Interviewer: What stands out at this site?

Designer: A methionine on a strand of the target, a GCN5-related N-acetyltransferase from Methylocella silvestris. Its greasy side chain lies among small hydrophobic residues, facing a nanobody. Every structure and binding effect here comes from computation rather than measurement.

Interviewer: The target reads: MLRDIERSEIFVADLDDVVIGMAAIELFDEPAYQGAEPRQRACVMAIAVAEAHRRQGVATRLMQHVMDWLKTSEVVSIGLYVRAGNDGARGFYEKMGFEVEALAMQRLL

The starting nanobody, our first template, reads: QVQLVESGGGLVQAGGSLRLSCAASGSISNILFRGWYRQAPGKQRELVAAILDNGYPVYADSVKGRFTLSRDNAKNTVYLQMNSLKPEDTAVYYCNVQTDTAYWGQGTQVTVSS

Here is the predicted structure of the unmutated complex.
Amino acid sequence: MLRDIERSEIFVADLDDVVIGMAAIELFDEPAYQGAEPRQRACVMAIAVAEAHRRQGVATRLMQHVMDWLKTSEVVSIGLYVRAGNDGARGFYEKMGFEVEALAMQRLL
Amino acid sequence: QVQLVESGGGLVQAGGSLRLSCAASGSISNILFRGWYRQAPGKQRELVAAILDNGYPVYADSVKGRFTLSRDNAKNTVYLQMNSLKPEDTAVYYCNVQTDTAYWGQGTQVTVSS
Repeated sequence: MLRDIERSEIFVADLDDVVIGMAAIELFDEPAYQGAEPRQRACVMAIAVAEAHRRQGVATRLMQHVMDWLKTSEVVSIGLYVRAGNDGARGFYEKMGFEVEALAMQRLL
Repeated sequence: QVQLVESGGGLVQAGGSLRLSCAASGSISNILFRGWYRQAPGKQRELVAAILDNGYPVYADSVKGRFTLSRDNAKNTVYLQMNSLKPEDTAVYYCNVQTDTAYWGQGTQVTVSS
């Protein structure tokens, strides 16, 4: 049974003592393969950055802080979910080096 | 025209509980997150708890395990349940709704006596 020890961290972007951007990150442990060390993955559980502040590099700096934090760990990847049809968010993350890993599909009954 | 109305503050003994409410009148679109800040005498305003648009809650380390943030979207209201209150929690608590523009309540005093 896979049971990860979840650790969560929040990252904030402040402007004039007001939080204008926020990211919540969780780490998940994966079981080791035959003698290999366990691998950790990160997931962006939530992220919000005011659109007006994206032109000022806020979202980029926020994600850079996340990446810097991950450098002190053995995390092998960072993932996130983007709602279908949110082309703006998808484009931003693709420029940041994210690639589509999988698609979730549903059929309403 | 948006107004944030806070309620639920007051005086309580250490170890006690309070529940803060923040109701928004009017329509707010493109909410990034909403929640609570506090400002104690002589200190900077600090984030206490926020709930992001997808419902994920975040908390300051000093309140984790004691405070719980929840929302009622039908009433356009956010609640902060504060348990195991300590004198250090004494502050003016401000409701916040963050969009591209920050909206603030006028503040409600919480005082925790020894």

Numbering is sequential along each chain, and mutations are always in the binder. What does phenylalanine 33 to threonine, with leucine 52 to threonine, do to binding?

Designer: It is predicted to weaken it. Phe33 in CDR1 and Leu52 in CDR2 flank that methionine, the target's Met22. Phe33 also touches the target's Val19, and Leu52 its Ala46 and Ile47. The variant has no reliable placement, perhaps because threonines are too short and polar to cover this patch.

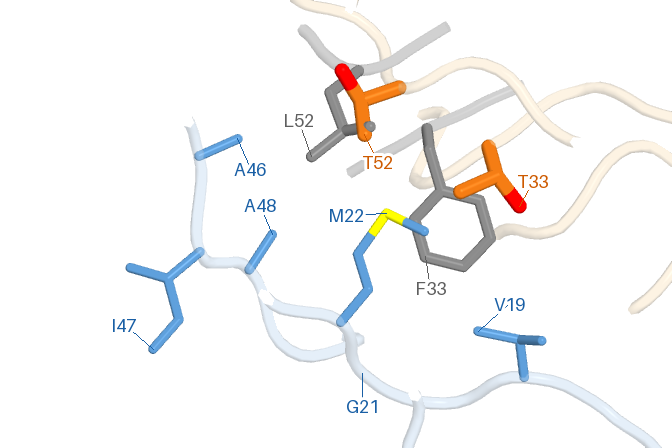
Phenylalanine 33 and leucine 52 to threonine near the target's Val19, Met22 and Ala46, with old side chains gray, new ones orange and target residues blue. Each close-up shows one of several predicted models, with close polar atoms joined by dashes; only those that persist from model to model count as bonds in the text.

Interviewer: Does phenylalanine 33 to tryptophan, with tyrosine 56 to histidine, compromise binding?

Designer: Yes, in the prediction, and the pose becomes uncertain. Tyr56 in CDR2 lies against the target's Ala24, Met45 and Ala46 and hydrogen-bonds to its Glu26. Histidine may fall short of that glutamate, or tryptophan may crowd Met22.

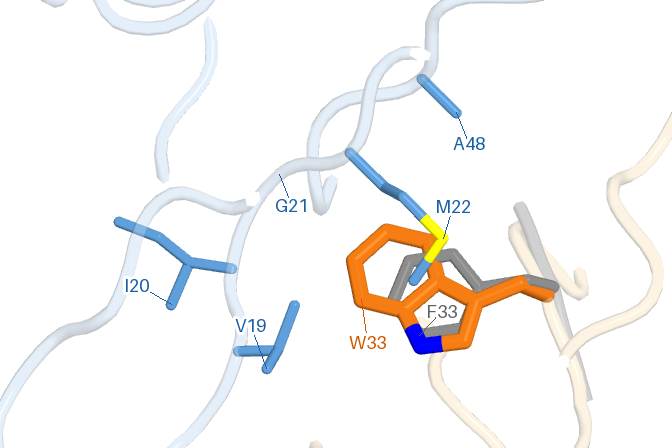
Phenylalanine 33 to tryptophan beside the target's Val19, Met22 and Ala48.

Interviewer: Is the variant with isoleucine 31 to valine and aspartate 53 to glutamate a poorer binder than the template?

Designer: Yes, a poorer predicted binder, with no settled pose. Neither Ile31 in CDR1 nor Asp53 in CDR2 touches the target consistently, so the contacts don't explain it.

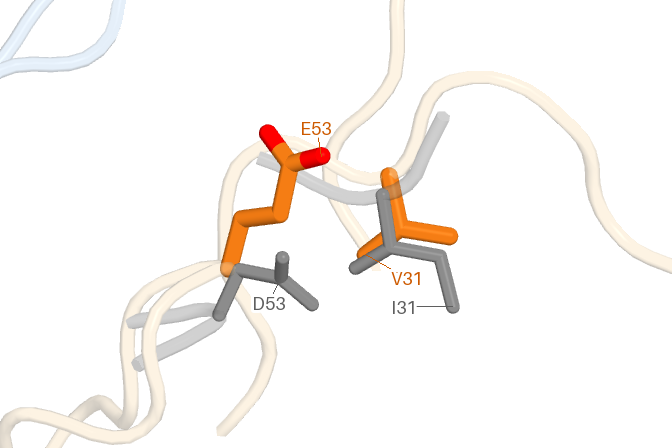
Isoleucine 31 to valine and aspartate 53 to glutamate, with no target residue close enough to draw.

Interviewer: Does phenylalanine 33 to leucine, with asparagine 54 to glutamate, reduce affinity?

Designer: Yes, predicted affinity falls, and the placement is doubtful. Asn54 in CDR2 hydrogen-bonds to the backbone of the target's Met45. Glutamate is longer and lacks the amide's donor group, while leucine gives up the ring against Met22. Either could matter.

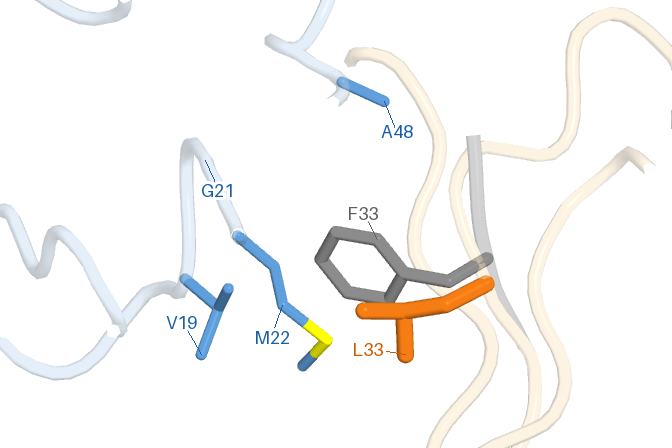
Phenylalanine 33 to leucine near the target's Val19, Gly21 and Met22.

Interviewer: After phenylalanine 33 to leucine with valine 58 to alanine, how well does it bind?

Designer: Probably less well than the template, and the model can't place it firmly. Val58 in CDR2 rests on the target's Ile10, which alanine may not reach. Both leucine 33 variants lose ground, though neither isolates that mutation.

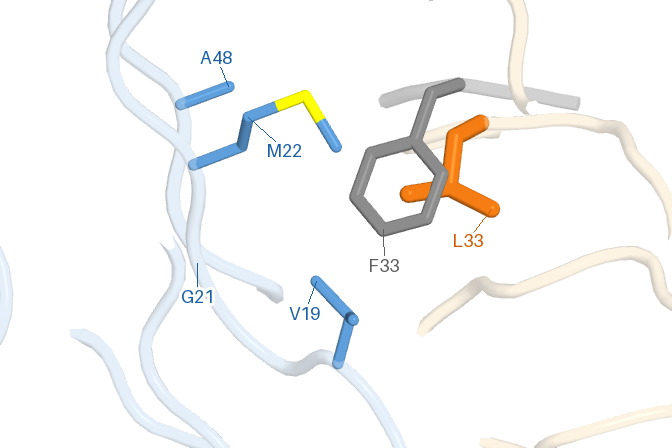
Phenylalanine 33 to leucine facing the target's Val19, Met22 and Ala48.

Interviewer: Is leucine 32 to isoleucine, with aspartate 100 to leucine, bad news for binding?

Designer: Yes, modelled binding suffers, with no clear pose. Leu32 in CDR1 sits against the target's Ala48, Val49 and Ala50, where isoleucine's earlier branching may fit awkwardly. Asp100 in CDR3 hydrogen-bonds to the backbone of the target's Glu51, which a leucine side chain cannot do.

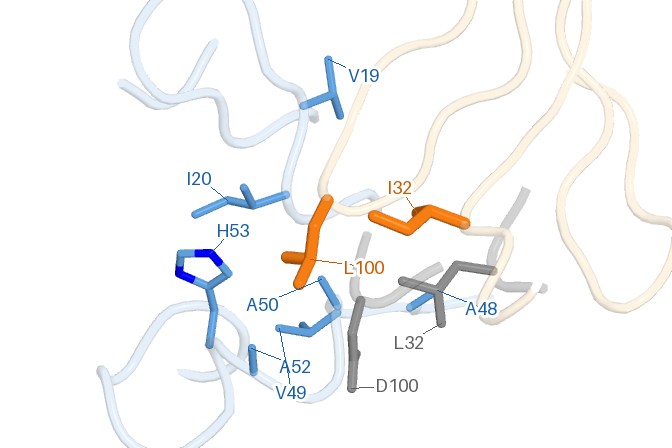
Leucine 32 to isoleucine and aspartate 100 to leucine near the target's Ala48, Val49, Ala50 and Ala52.

Interviewer: What does asparagine 54 to methionine, with tyrosine 56 to glutamine, do?

Designer: It weakens computed binding and leaves the pose unresolved. This puts the binder's hydrogen bonds to the target's Met45 and Glu26 at risk together, and glutamine has no ring to lay over the target's Ala24.

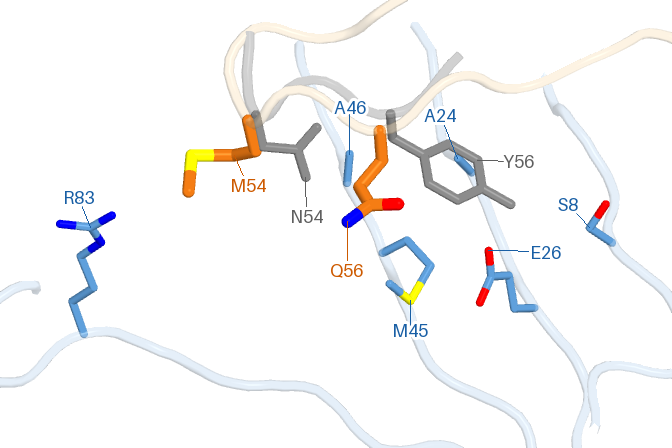
Asparagine 54 to methionine and tyrosine 56 to glutamine near the target's Ala24, Glu26 and Met45.

Interviewer: Does leucine 32 to tyrosine, with valine 58 to tyrosine, compromise binding?

Designer: It is expected to. No dependable pose emerges, so I can only infer that the large rings may not fit where smaller side chains meet the target's Val49 and Ile10.

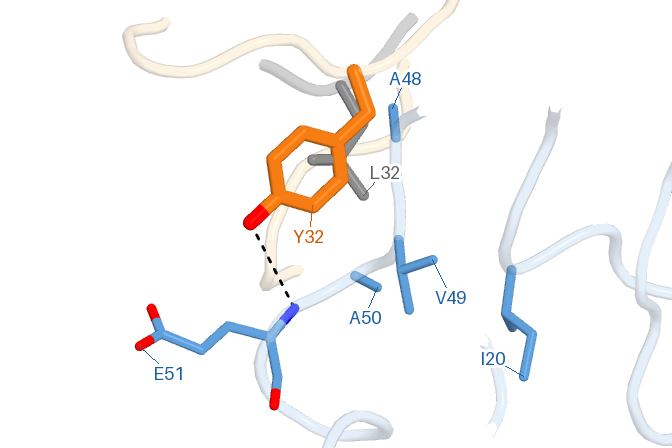
Leucine 32 to tyrosine beside the target's Ala48, Val49 and Ala50.

Interviewer: Does glutamine 98 to lysine, with alanine 102 to serine, make a poorer binder?

Designer: Yes, by prediction, and its position is uncertain. Both CDR3 residues only graze the target, Gln98 at Val18 and Val19, and Ala102 at Val18. Added charge and polarity may sit badly by those valines, but such light contacts explain little.

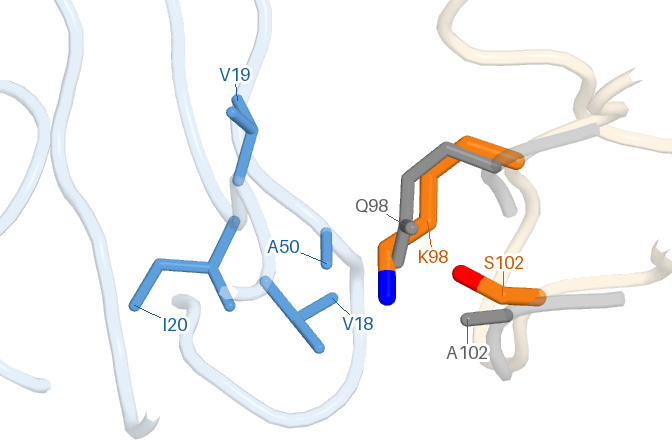
Glutamine 98 to lysine and alanine 102 to serine near the target's Val18 and Val19.

Interviewer: Does leucine 52 to histidine, with glutamine 98 to methionine, lower affinity?

Designer: Yes, modelled affinity drops, with no trustworthy pose. Histidine brings polar nitrogens to the greasy patch around the target's Met22, and methionine removes an amide near its Val19. I can't separate the effects.

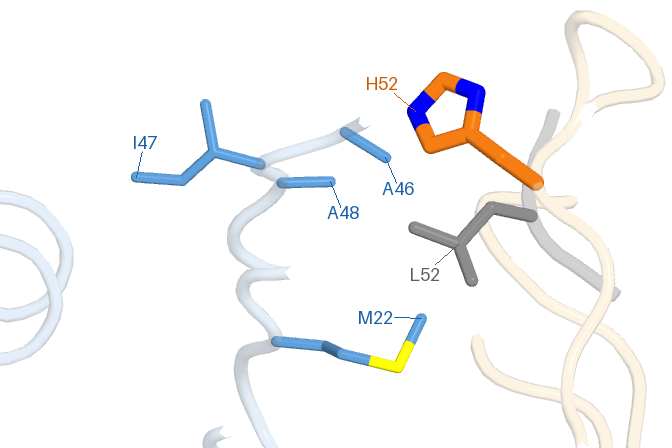
Leucine 52 to histidine near the target's Met22, Ala46, Ile47 and Ala48.

Interviewer: How well does it bind after leucine 32 to histidine and asparagine 54 to tyrosine?

Designer: Probably less well, and the placement is again unsure. Histidine may be too bulky or polar by the target's Val49, and tyrosine is unlikely to reproduce asparagine's short reach to the Met45 backbone.

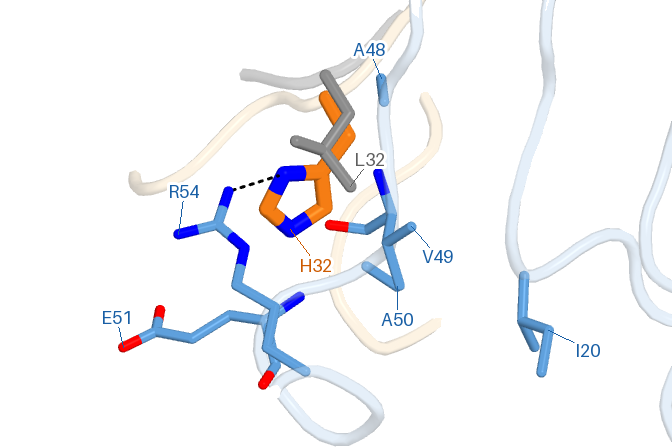
Leucine 32 to histidine beside the target's Ala48, Val49 and Ala50.

Interviewer: Is leucine 32 to methionine, with alanine 102 to valine, bad news?

Designer: Yes, predicted binding suffers, without a firm pose. Both stay hydrophobic, facing the target's Ala48 to Ala50 and its Val18 respectively, so shape may be the trouble. The contacts don't settle it.

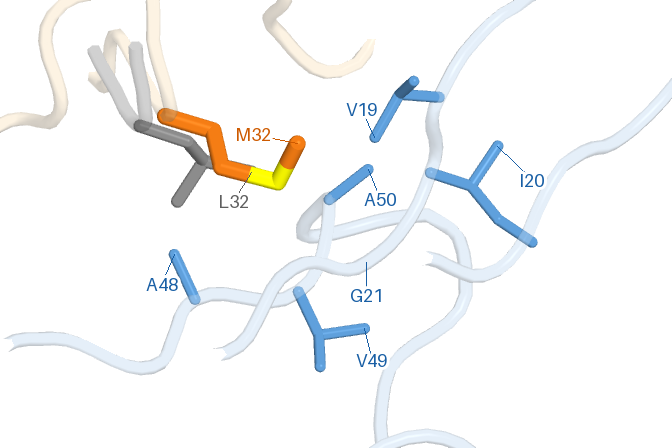
Leucine 32 to methionine near the target's Ile20, Ala48, Val49 and Ala50.

Interviewer: What does leucine 32 to glycine, with aspartate 100 to glutamine, do to binding?

Designer: It strengthens predicted binding, and this variant becomes the template. Gly32 only brushes the target's Ala48, Val49 and Arg54, but neighbouring Phe33 gains contact with the target's Ile20 and Gly21. Gln100 lies against the target's Glu51 in place of aspartate's backbone bond, and the binder's Asn30 meets Glu51 too.

Glycine may let CDR1 settle closer, which would fit the losses with larger residues there. Glutamine also removes a negative charge beside a glutamate, so either mutation could be responsible.

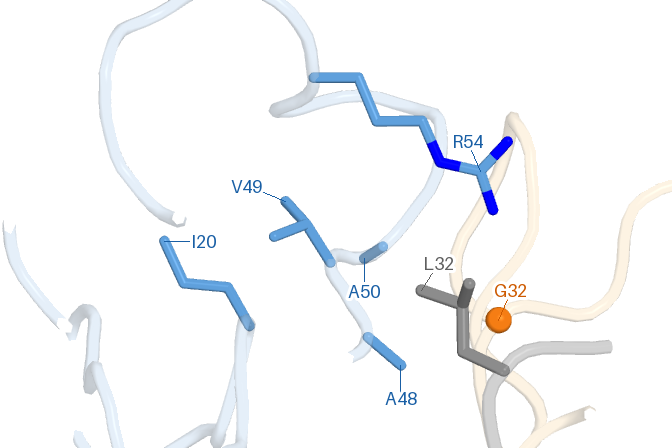
Leucine 32 to glycine beside the target's Ala48, Val49 and Arg54.

Interviewer: Does phenylalanine 33 to aspartate, with leucine 52 to tyrosine, compromise binding?

Designer: Yes, severely in the prediction, with no convincing pose. Phe33 now covers the target's Val19 through Met22, plus its Ala48 and Ala50, and burying a charge there is likely costly. Tyrosine also brings a hydroxyl to Leu52's nonpolar patch. The template stays.

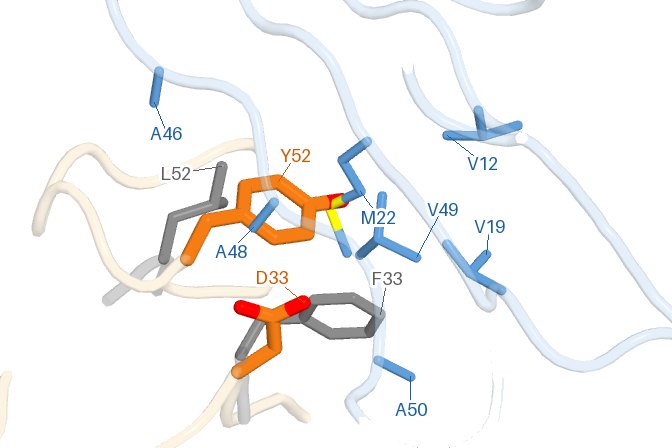
Phenylalanine 33 to aspartate and leucine 52 to tyrosine, laid onto the template's pose near the target's Val19, Met22 and Ala48.

Interviewer: Is the variant with leucine 52 to phenylalanine and aspartate 53 to glutamate a poorer binder?

Designer: No, it is predicted to be a far better one, and both mutations carry forward. Phe52 keeps leucine's contacts with the target's Met22, Ala46, Ile47 and Ala48 and extends to Ala24. The binder's Tyr37 gains contact with the target's Val18, and Gln98 gains a hydrogen bond to the Val19 backbone. Glu53 has no lasting contact, so a better-filled hydrophobic patch is the likelier explanation, though no variant isolates it.

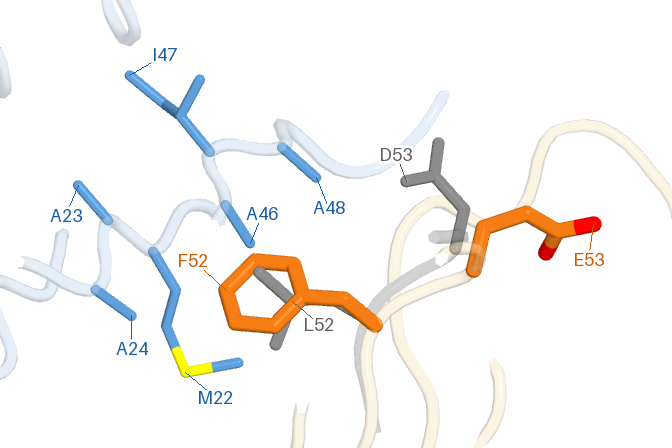
Leucine 52 to phenylalanine and aspartate 53 to glutamate, with the target's Met22, Ala24, Ala46 and Ala48.

Interviewer: Does glutamine 98 to arginine, with threonine 99 to asparagine, reduce affinity?

Designer: Yes, predicted affinity falls sharply, and the pose is unreliable. Besides its bond to Val19, Gln98 touches the target's Ala50, and arginine may be too long for that space. Thr99 bonds backbone to backbone with the target's Ala52, which asparagine could also do unless the loop shifts.

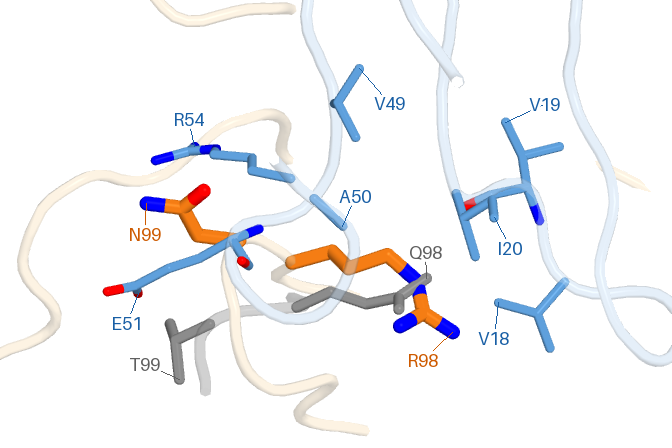
Glutamine 98 to arginine and threonine 99 to asparagine, laid onto the template's pose near the target's Val19, Ala50 and Glu51.

Interviewer: After isoleucine 31 to valine and phenylalanine 52 to glutamine, how well does it bind?

Designer: Probably far less well, with no secure placement. Ile31 only skims the target's Ala50 and Arg54, so I suspect the swap of Phe52's ring for a polar amide over Met22. Valine 31 appears in an earlier losing variant too, however, and may contribute.

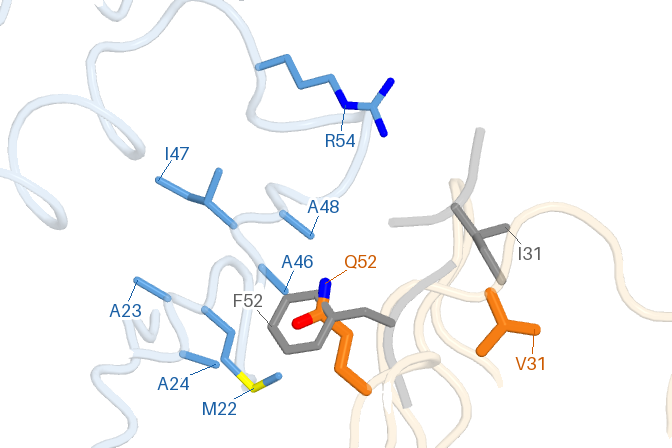
Isoleucine 31 to valine and phenylalanine 52 to glutamine near the target's Met22, Ala46, Ala48 and Arg54.

Interviewer: Which design is best overall?

Designer: The one carrying Gly32, Phe52, Glu53 and Gln100. It is predicted to bind far better than the start, with moderate confidence in its interface. It reads: QVQLVESGGGLVQAGGSLRLSCAASGSISNIGFRGWYRQAPGKQRELVAAIFENGYPVYADSVKGRFTLSRDNAKNTVYLQMNSLKPEDTAVYYCNVQTQTAYWGQGTQVTVSS

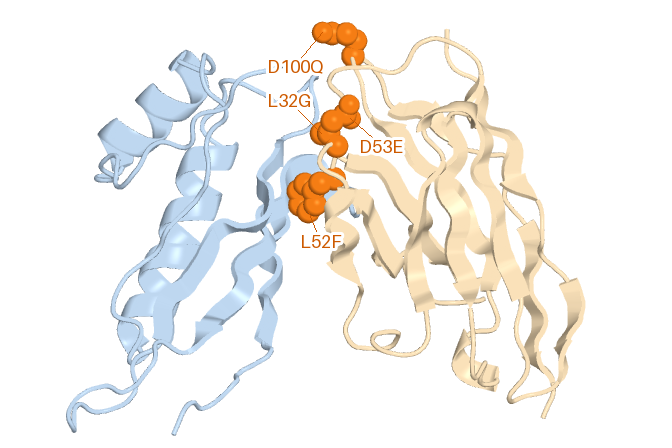
The final complex, with the target pale blue, the binder pale orange and side chains that differ from the start as orange spheres.

Interviewer: What does this target want from a binder?

Designer: The predictions favor phenylalanines at binder positions 33 and 52 around the target's Met22, Val58 against its Ile10, and Tyr56 reaching its Glu26. The framework adds hydrophobic cover, with Tyr37 and Trp104 on the target's Val18 and Leu47 on its Val19.

They also favor neutral polar residues along the target's exposed backbone: Tyr37 and Gln98 bonding to Val19, Asn54 to Met45, Thr99 to Ala52 and Asn30 to Arg54. Gln100 hydrogen-bonds to the target's Glu51, with glycine as its companion mutation at 32.

They argue against polar or charged replacements at 33 and 52, bulk at 32, and giving up the amides at 54 and 98. Since every variant pairs mutations, each preference remains an inference.